How does an antibody hold a helical surface where valines and leucines lie among charged side chains? It has to cover the greasy patches without burying a charge that has no partner. The target here is a response regulatory domain-containing protein from Cytophagales, and the binder is an antibody Fv. All structures and binding effects below come from computation, not experiment.

Target sequence: MEPRILIIGRNLSVINILIDELEKFGRNVMGATDKPDIERLIQHHNPDLVVLGAGLSDKERDEMLVFLISVKANIKVQLIEKKEKSSPYDMVEFTNRKTVEWKVEQKLGKLIQK

Starting binder: VH: QVQLQESGPGLVKPSETLSLTCTVSGGSVTSEDEYWGWIRQPPGKGLEWIGSIVGGVLTYYNPSLKSRVTISVDTSKNQFSLKMNSMTAADTAVYYCARTRLGSDDDPDDGRLFTFDYWGQGTLVTVSS VL: QSALTQPPSVSGAPGQRVAISCTGSSANTGALPTVHWYQQLPRTAPKLLIYGSDKRPSGVPDRFSGSQSGTSASLVITGLQPEDEADYFCQSVKSNPLLFVFGTGTKVTVL

Backbone model:
Amino acid sequence: MEPRILIIGRNLSVINILIDELEKFGRNVMGATDKPDIERLIQHHNPDLVVLGAGLSDKERDEMLVFLISVKANIKVQLIEKKEKSSPYDMVEFTNRKTVEWKVEQKLGKLIQK
Amino acid sequence: QVQLQESGPGLVKPSETLSLTCTVSGGSVTSEDEYWGWIRQPPGKGLEWIGSIVGGVLTYYNPSLKSRVTISVDTSKNQFSLKMNSMTAADTAVYYCARTRLGSDDDPDDGRLFTFDYWGQGTLVTVSS
Amino acid sequence: QSALTQPPSVSGAPGQRVAISCTGSSANTGALPTVHWYQQLPRTAPKLLIYGSDKRPSGVPDRFSGSQSGTSASLVITGLQPEDEADYFCQSVKSNPLLFVFGTGTKVTVL
Repeated sequence: MEPRILIIGRNLSVINILIDELEKFGRNVMGATDKPDIERLIQHHNPDLVVLGAGLSDKERDEMLVFLISVKANIKVQLIEKKEKSSPYDMVEFTNRKTVEWKVEQKLGKLIQK
Repeated sequence: QVQLQESGPGLVKPSETLSLTCTVSGGSVTSEDEYWGWIRQPPGKGLEWIGSIVGGVLTYYNPSLKSRVTISVDTSKNQFSLKMNSMTAADTAVYYCARTRLGSDDDPDDGRLFTFDYWGQGTLVTVSS
Repeated sequence: QSALTQPPSVSGAPGQRVAISCTGSSANTGALPTVHWYQQLPRTAPKLLIYGSDKRPSGVPDRFSGSQSGTSASLVITGLQPEDEADYFCQSVKSNPLLFVFGTGTKVTVL
């Protein structure tokens, strides 16, 4: 069971590279760069994980968080820790780790509901 | 068929770091459908879960040991490892590596979720000066 | 810290019935409904004996049975045989955070 992943970033070409790399791991991933597309994707696809790209400034992250909450009140957003020296693969590793964490939580939820 | 085999020193001096390795065949240490974990048993006593790794990236640790335990993988050798710092006599035990079933192929209600279905033979680690 | 409590020992004559209880000390705090059981023969690794409260893996004789109600579980051995002399452990999993919990263990002695 793969979560639906939305990656939000500044640069569409970078997002498309991230999607291609994550799809090699079998991930179900979509991307967006602007608020109208983000709102449409959330409303139509109801993603399980929302990941903010490392390229967003602190101000852009804060504005995006406020916007995302206005679209869906209990939305879970994943923020990668900013590093002085980051690579494109930091986002792939982060997203894969959050995906695995989500999968474990779903299996624990099945056990508890029983 | 999954097989696990522990390797490492049988004797560790107090305050030193234990390093154990588990070699896996018939499975993958980066699988997202299984945990790969460490369990210990002091002589004549019960079982204590130490920690586990899933997907090669996500670790879970027993809170009582978390501050001194690290679990990692070596994908090229299909191995996972335990490091435990600051060993004392109380850490003398048989150390097992084991696989945890997450039950991806069966009915969600089959009840195999979170079982330890394959175990290594165990290795005795003695902490002595 | 939640623990699963078992009697330290039980004994029976060959052919008799023995029962081992497994009880939780902190109901509903990350407690899970499903208990598993392991048999540990002397100087060997534990072996999965009962899973999902009451199911037997292939190769486990039907004289071993399990049941569970609430946070309490039971392992029953009927037709007790000398080779059943071993340690028996129950096990469950706790959430938030994930924690694998073993019972205190029960030594079964065949008289």

Numbering is sequential along each chain. H: and L: mark the binder's heavy and light chains, and unprefixed residues belong to the target. Each trial is compared with the parent sequence, the best design so far.

Q: What does H:L58K/H:F114P do to the starting design?

A: Predicted binding is about unchanged. In CDR-H2, H:Lys58 keeps leucine's contacts with Val100 and Glu101, reaches Arg97 and forms a salt bridge with Glu101. In CDR-H3, phenylalanine covers Lys107, Leu108 and Leu111, whereas proline touches only Leu111. Gain and loss may cancel.

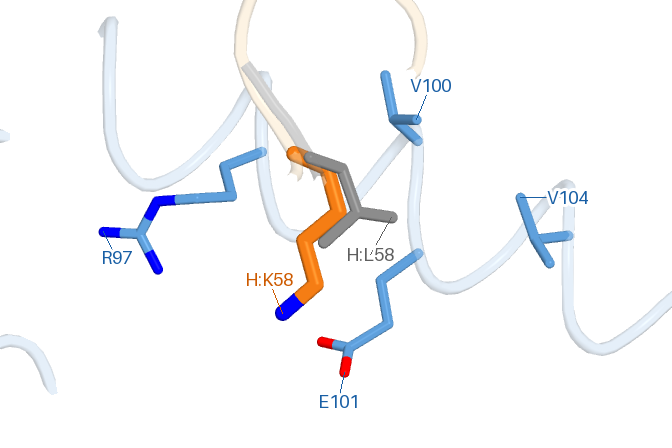
H:L58K beside Arg97, Val100, Glu101 and Val104, with the old side chain gray, the new one orange and target residues blue. Only one of the repeated predictions is pictured each time, with dashes for its possible hydrogen bonds; some don't hold up in repeat predictions, and the text doesn't count them.

Q: How does H:E32T/H:L58T fare?

A: It is expected to hurt badly. H:Glu32, in CDR-H1, forms salt bridges with Arg27 and Lys103 and rests on Val100, despite the like charge of Glu2 nearby. Threonine lacks that charge and offers less nonpolar surface than H:Leu58. The variant cannot be placed reliably, so its contacts are unknown.

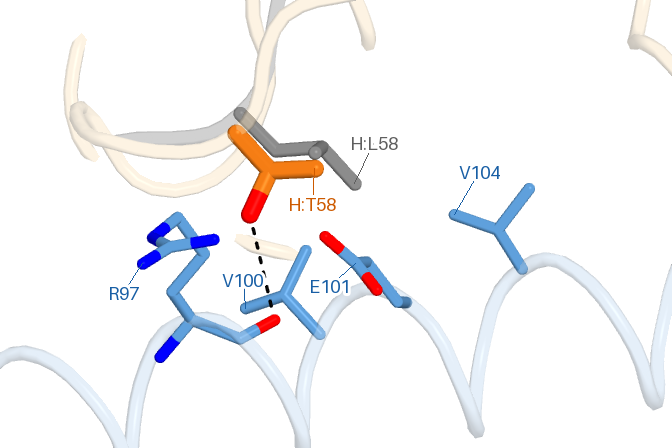
H:L58T near Arg97, Val100, Glu101 and Val104.

Q: What about H:S104W/L:V93F?

A: This pair is predicted to impair binding. In the parent sequence, H:Ser104 grazes Lys107, and L:Val93 in CDR-L3 lies against Leu111. Aromatic rings might crowd either spot, but no dependable structure emerges to check this.

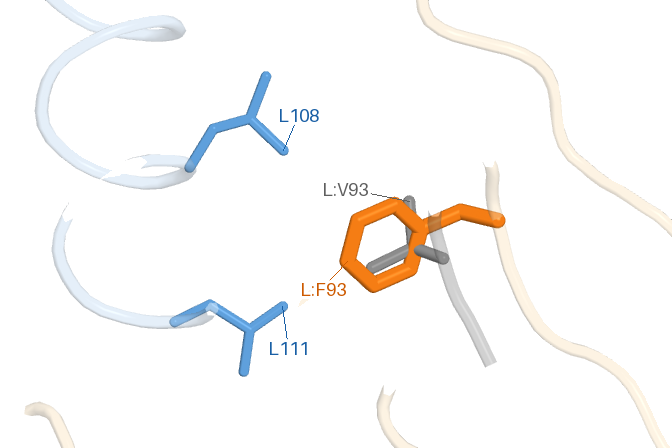
L:V93F near Leu108 and Leu111.

Q: What follows from H:E32G/L:L98P?

A: A large loss of binding is predicted, and the binder's position becomes uncertain. Glycine removes the carboxylate facing Arg27 and Lys103. Proline replaces a leucine touching Leu108 and may also reshape CDR-L3.

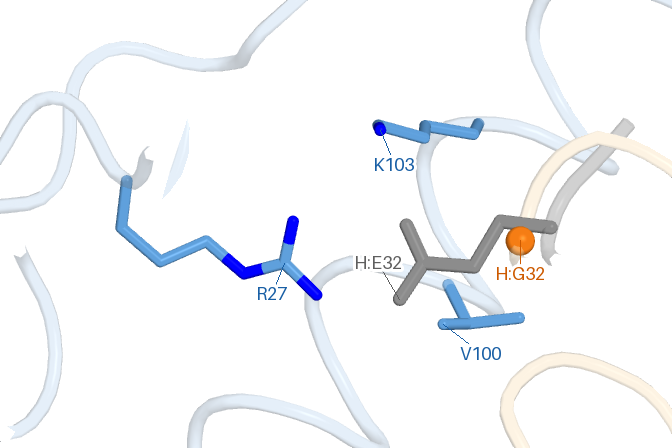
H:E32G near Arg27, Val100 and Lys103.

Q: How does H:D110E/L:L99E compare?

A: It is expected to help. Neither original residue holds a steady contact, but H:Glu110 forms a salt bridge with Lys110, plausibly thanks to its extra methylene. Lys107 also gains a backbone hydrogen bond from H:Ser104 and a salt bridge with H:Asp105. L:Glu99 stays clear of the target, though an indirect contribution is possible. Both replacements enter the parent sequence.

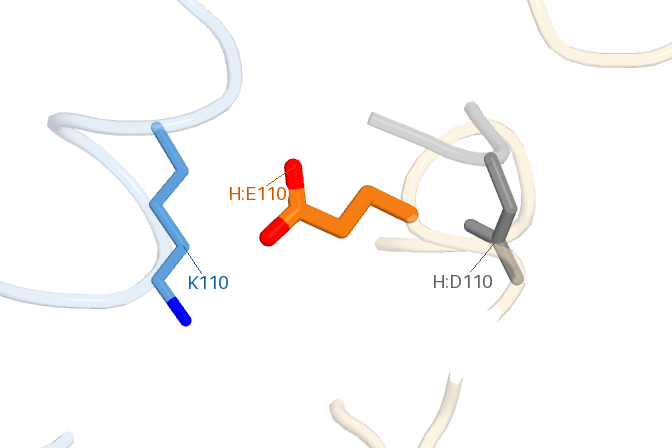
H:D110E beside Lys110, with the old binder laid onto the new pose.

Q: What happens with H:Y35K/H:D105E?

A: Predicted binding is severely impaired, leaving no trustworthy arrangement. H:Tyr35, in CDR-H1, rests on Val104, where lysine would bring positive charge to an already basic site. H:Asp105 touches Met1, hydrogen-bonds to its backbone and pairs with Lys107, a geometry that a longer acid might upset.

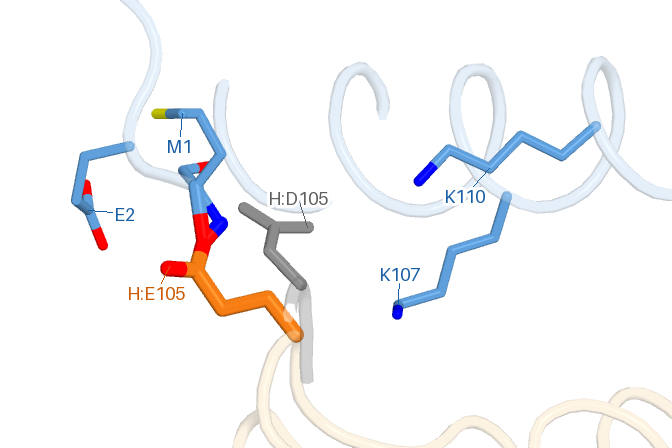
H:D105E near Met1, Glu2, Lys107 and Lys110.

Q: And H:E32M/H:S104A?

A: These replacements are expected to hurt greatly, and the complex is poorly defined. Methionine cannot form the salt bridges of H:Glu32. Alanine could in principle keep serine's backbone hydrogen bond to Lys107, so the missing charge is the likelier cause.

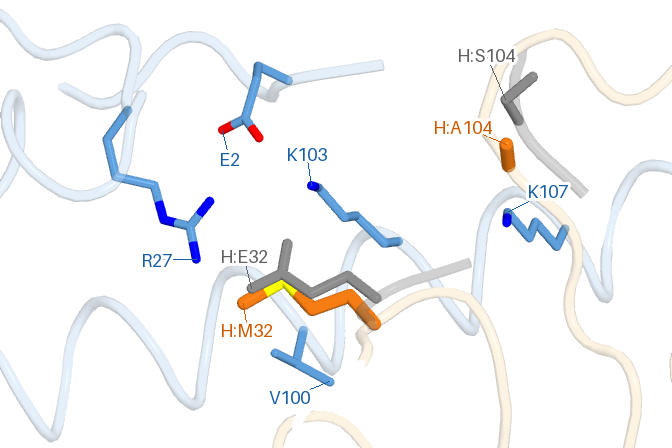
H:E32M/H:S104A near Glu2, Arg27, Val100, Lys103 and Lys107.

Q: What is the effect of H:V54R/H:F114Y?

A: The pair is predicted to impair binding sharply, with no reliable placement. H:Val54 in CDR-H2 meets Val100, a nonpolar contact that probably suits a long, charged arginine poorly. Tyrosine adds a hydroxyl to the ring covering Lys107, Leu108 and Leu111. This trial cannot separate the two effects.

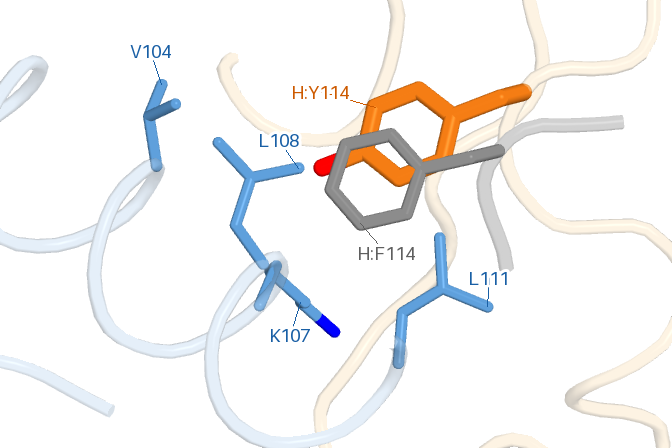
H:F114Y near Val104, Lys107, Leu108 and Leu111.

Q: Where does H:V57L/L:N96Y lead?

A: It is expected to make little difference. H:Leu57, in CDR-H2, touches Asn96 where valine touches Val100, exchanging one contact for another. Neither L:Asn96 nor its tyrosine replacement steadily engages the target.

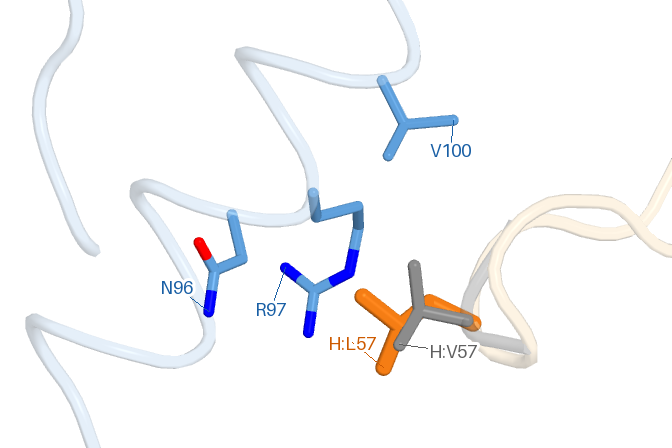
H:V57L near Asn96, Arg97 and Val100.

Q: What does H:V57Q/H:L58M bring?

A: It is expected to hurt. H:Gln57 shifts from Val100 to Arg97, while H:Met58 only brushes Arg97, Val100 and Glu101, all of which leucine sits against in the parent sequence. Looser coverage of Val100 may explain the loss.

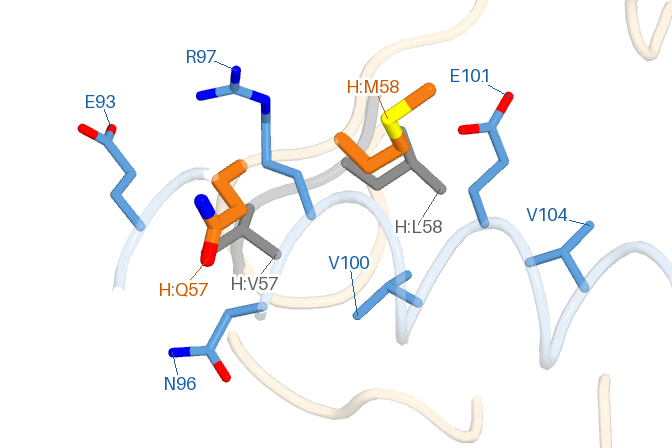
H:V57Q/H:L58M near Asn96, Arg97, Val100 and Glu101.

Q: How about H:L58I/H:F114L?

A: Binding is predicted to be impaired. H:Ile58 loses Glu101, and H:Leu114 keeps Leu108 and Leu111 but loses Lys107. That lysine also loses its bonds to H:Ser104 and H:Asp105. A new contact between H:Leu113 and Leu111 apparently does not compensate.

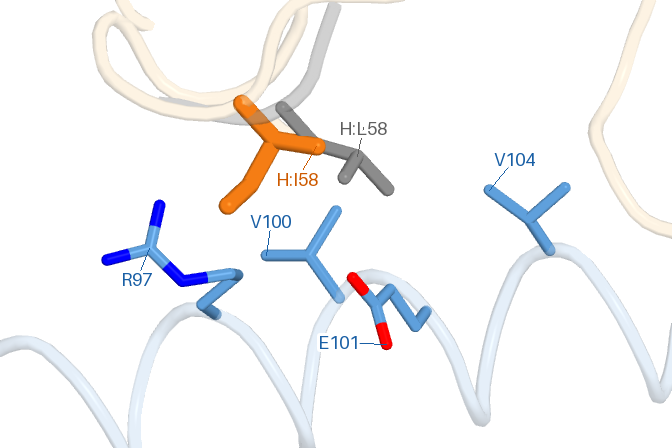
H:L58I near Arg97, Val100, Glu101 and Val104.

Q: What comes of H:E32L/H:V57P?

A: The prediction is that it hurts substantially, and no clear binding mode appears. Leucine could cover Val100 but cannot pair with Arg27 or Lys103. Proline may also distort CDR-H2 where H:Val57 meets Val100.

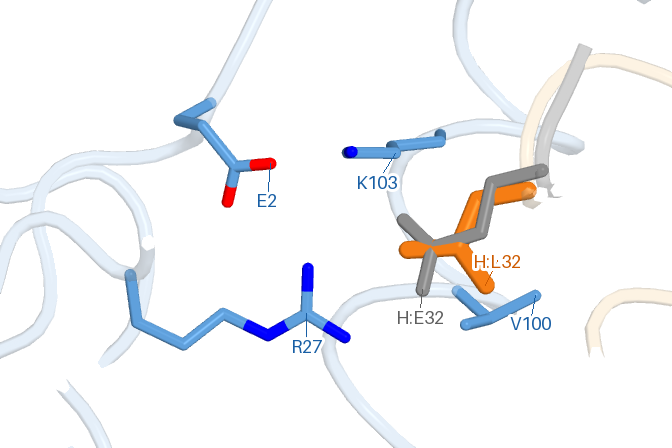
H:E32L near Glu2, Arg27, Val100 and Lys103, with the variant laid onto the earlier design's pose.

Q: What does H:V57I/H:G103S do?

A: Predicted binding stays about level. H:Ile57 trades Val100 for Asn96 and Arg97. In CDR-H3, H:Ser103 lacks glycine's backbone hydrogen bond to Lys107, H:Ser104 loses its own, and H:Asp105 leaves Met1, while H:Leu113 settles against Lys107. The contacts do not explain why these losses cost so little.

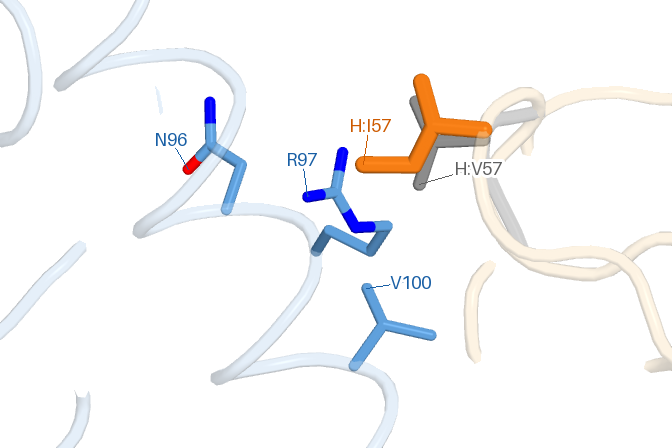
H:V57I near Asn96, Arg97 and Val100.

Q: How does H:F114Y/L:S95I turn out?

A: It is expected neither to help nor to hurt appreciably. H:Tyr114 keeps Leu108 and Leu111 but loses Lys107, which exchanges its bonds to H:Ser104 and H:Asp105 for a salt bridge with H:Asp33. L:Ile95 touches Ile112 instead of serine's Leu108, and H:Tyr35 leaves Val104. Since tyrosine is tolerated here, H:Arg54 becomes the stronger suspect in the earlier pairing.

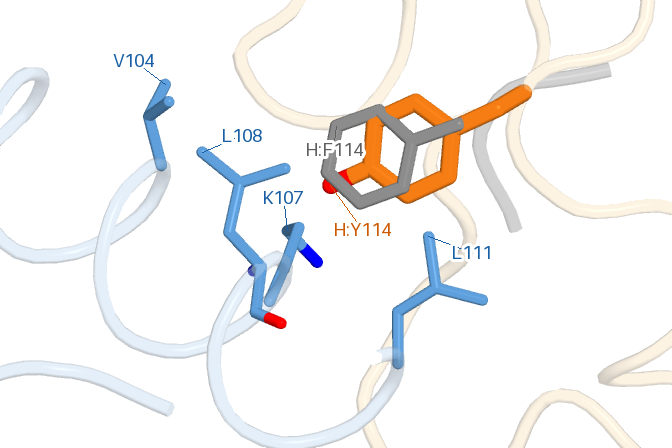
H:F114Y near Val104, Lys107, Leu108 and Leu111.

Q: What about H:D105V/L:T34F?

A: This trial is predicted to impair binding. Valine scarcely reaches Met1 and lacks aspartate's hydrogen bond there and its salt bridge with Lys107. In CDR-L1, L:Phe34 touches Leu111 as threonine does. H:Glu110 and L:Pro33 gain packing against Lys110 and Ile112 respectively, but L:Leu98 leaves Leu108. The lost polar bonds may outweigh the added packing.

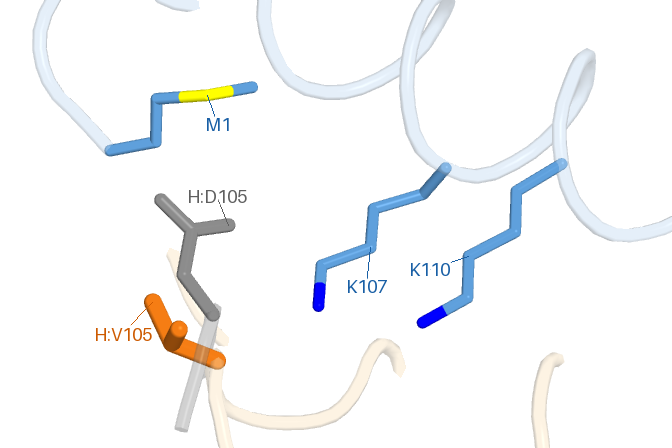
H:D105V near Met1, Lys107 and Lys110.

Q: What happens with H:E32Q/H:L102M?

A: It is expected to hurt severely, leaving the binder without a convincing position. H:Leu102 in CDR-H3 only skims Val104 and Lys107, so it has little contact to lose. Glutamine keeps glutamate's shape without its charge, which again points toward the salt bridges with Arg27 and Lys103.

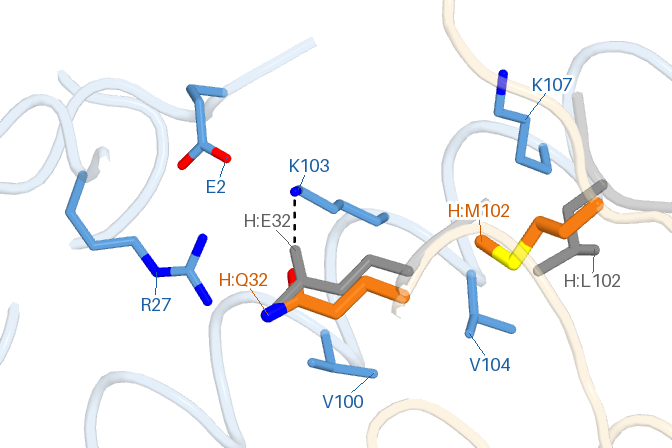
H:E32Q/H:L102M near Glu2, Arg27, Val100, Lys103, Val104 and Lys107.

Q: How does H:Y35L/H:S104D fare?

A: It is predicted to improve binding greatly. H:Leu35 gives up tyrosine's contact with Val104, and H:Val54 and H:Phe114 now reach that valine, perhaps because the smaller residue makes room. H:Asp104 keeps the backbone hydrogen bond to Lys107 and adds negative charge near the target's lysines. H:Glu110 now lies against Lys110 and forms its salt bridge with Lys114 instead. Neither replacement can be credited alone, and both are kept.

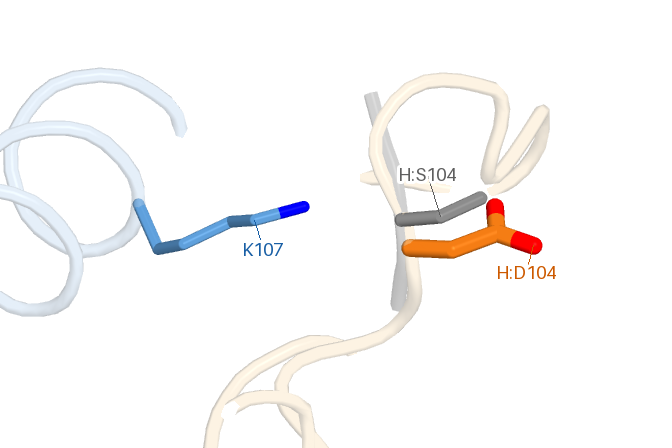
H:S104D beside Lys107.

The best design overall carries H:Y35L/H:S104D/H:D110E/L:L99E. It is predicted to bind far better than the start, with a confidently modelled interface.

Final binder: VH: QVQLQESGPGLVKPSETLSLTCTVSGGSVTSEDELWGWIRQPPGKGLEWIGSIVGGVLTYYNPSLKSRVTISVDTSKNQFSLKMNSMTAADTAVYYCARTRLGDDDDPDEGRLFTFDYWGQGTLVTVSS VL: QSALTQPPSVSGAPGQRVAISCTGSSANTGALPTVHWYQQLPRTAPKLLIYGSDKRPSGVPDRFSGSQSGTSASLVITGLQPEDEADYFCQSVKSNPLEFVFGTGTKVTVL

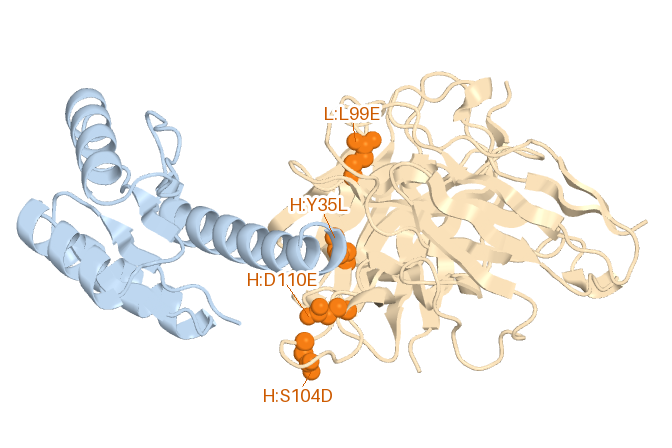
The whole final complex, with the target pale blue, the binder pale orange and side chains that differ from the start as orange spheres.

So what does this target want? The predictions favor nonpolar cover along the helix: H:Val54, H:Val57 and H:Leu58 around Val100, H:Tyr60 on Val104, and an aromatic H:Phe114 spanning Val104, Lys107, Leu108 and Leu111. The light chain extends this cover with compact residues, L:Val93 and L:Ser95 on Leu108, L:Thr34 on Leu111 and L:Pro33 on Ile112.

Around that strip they favor acids: H:Glu32 for Arg27 and Lys103, H:Glu110 for Lys114, and H:Asp105 at Met1. The CDR-H3 backbone from H:Leu102 to H:Asp104 supplies hydrogen bonds to Lys107.

Above all, the predictions argue against removing the charge of H:Glu32. Every variant that does so fares far worse, although each carries a second replacement. More tentatively, they disfavor positive charge at H:35 or H:54, looser packing at H:58, and a nonpolar residue at H:105.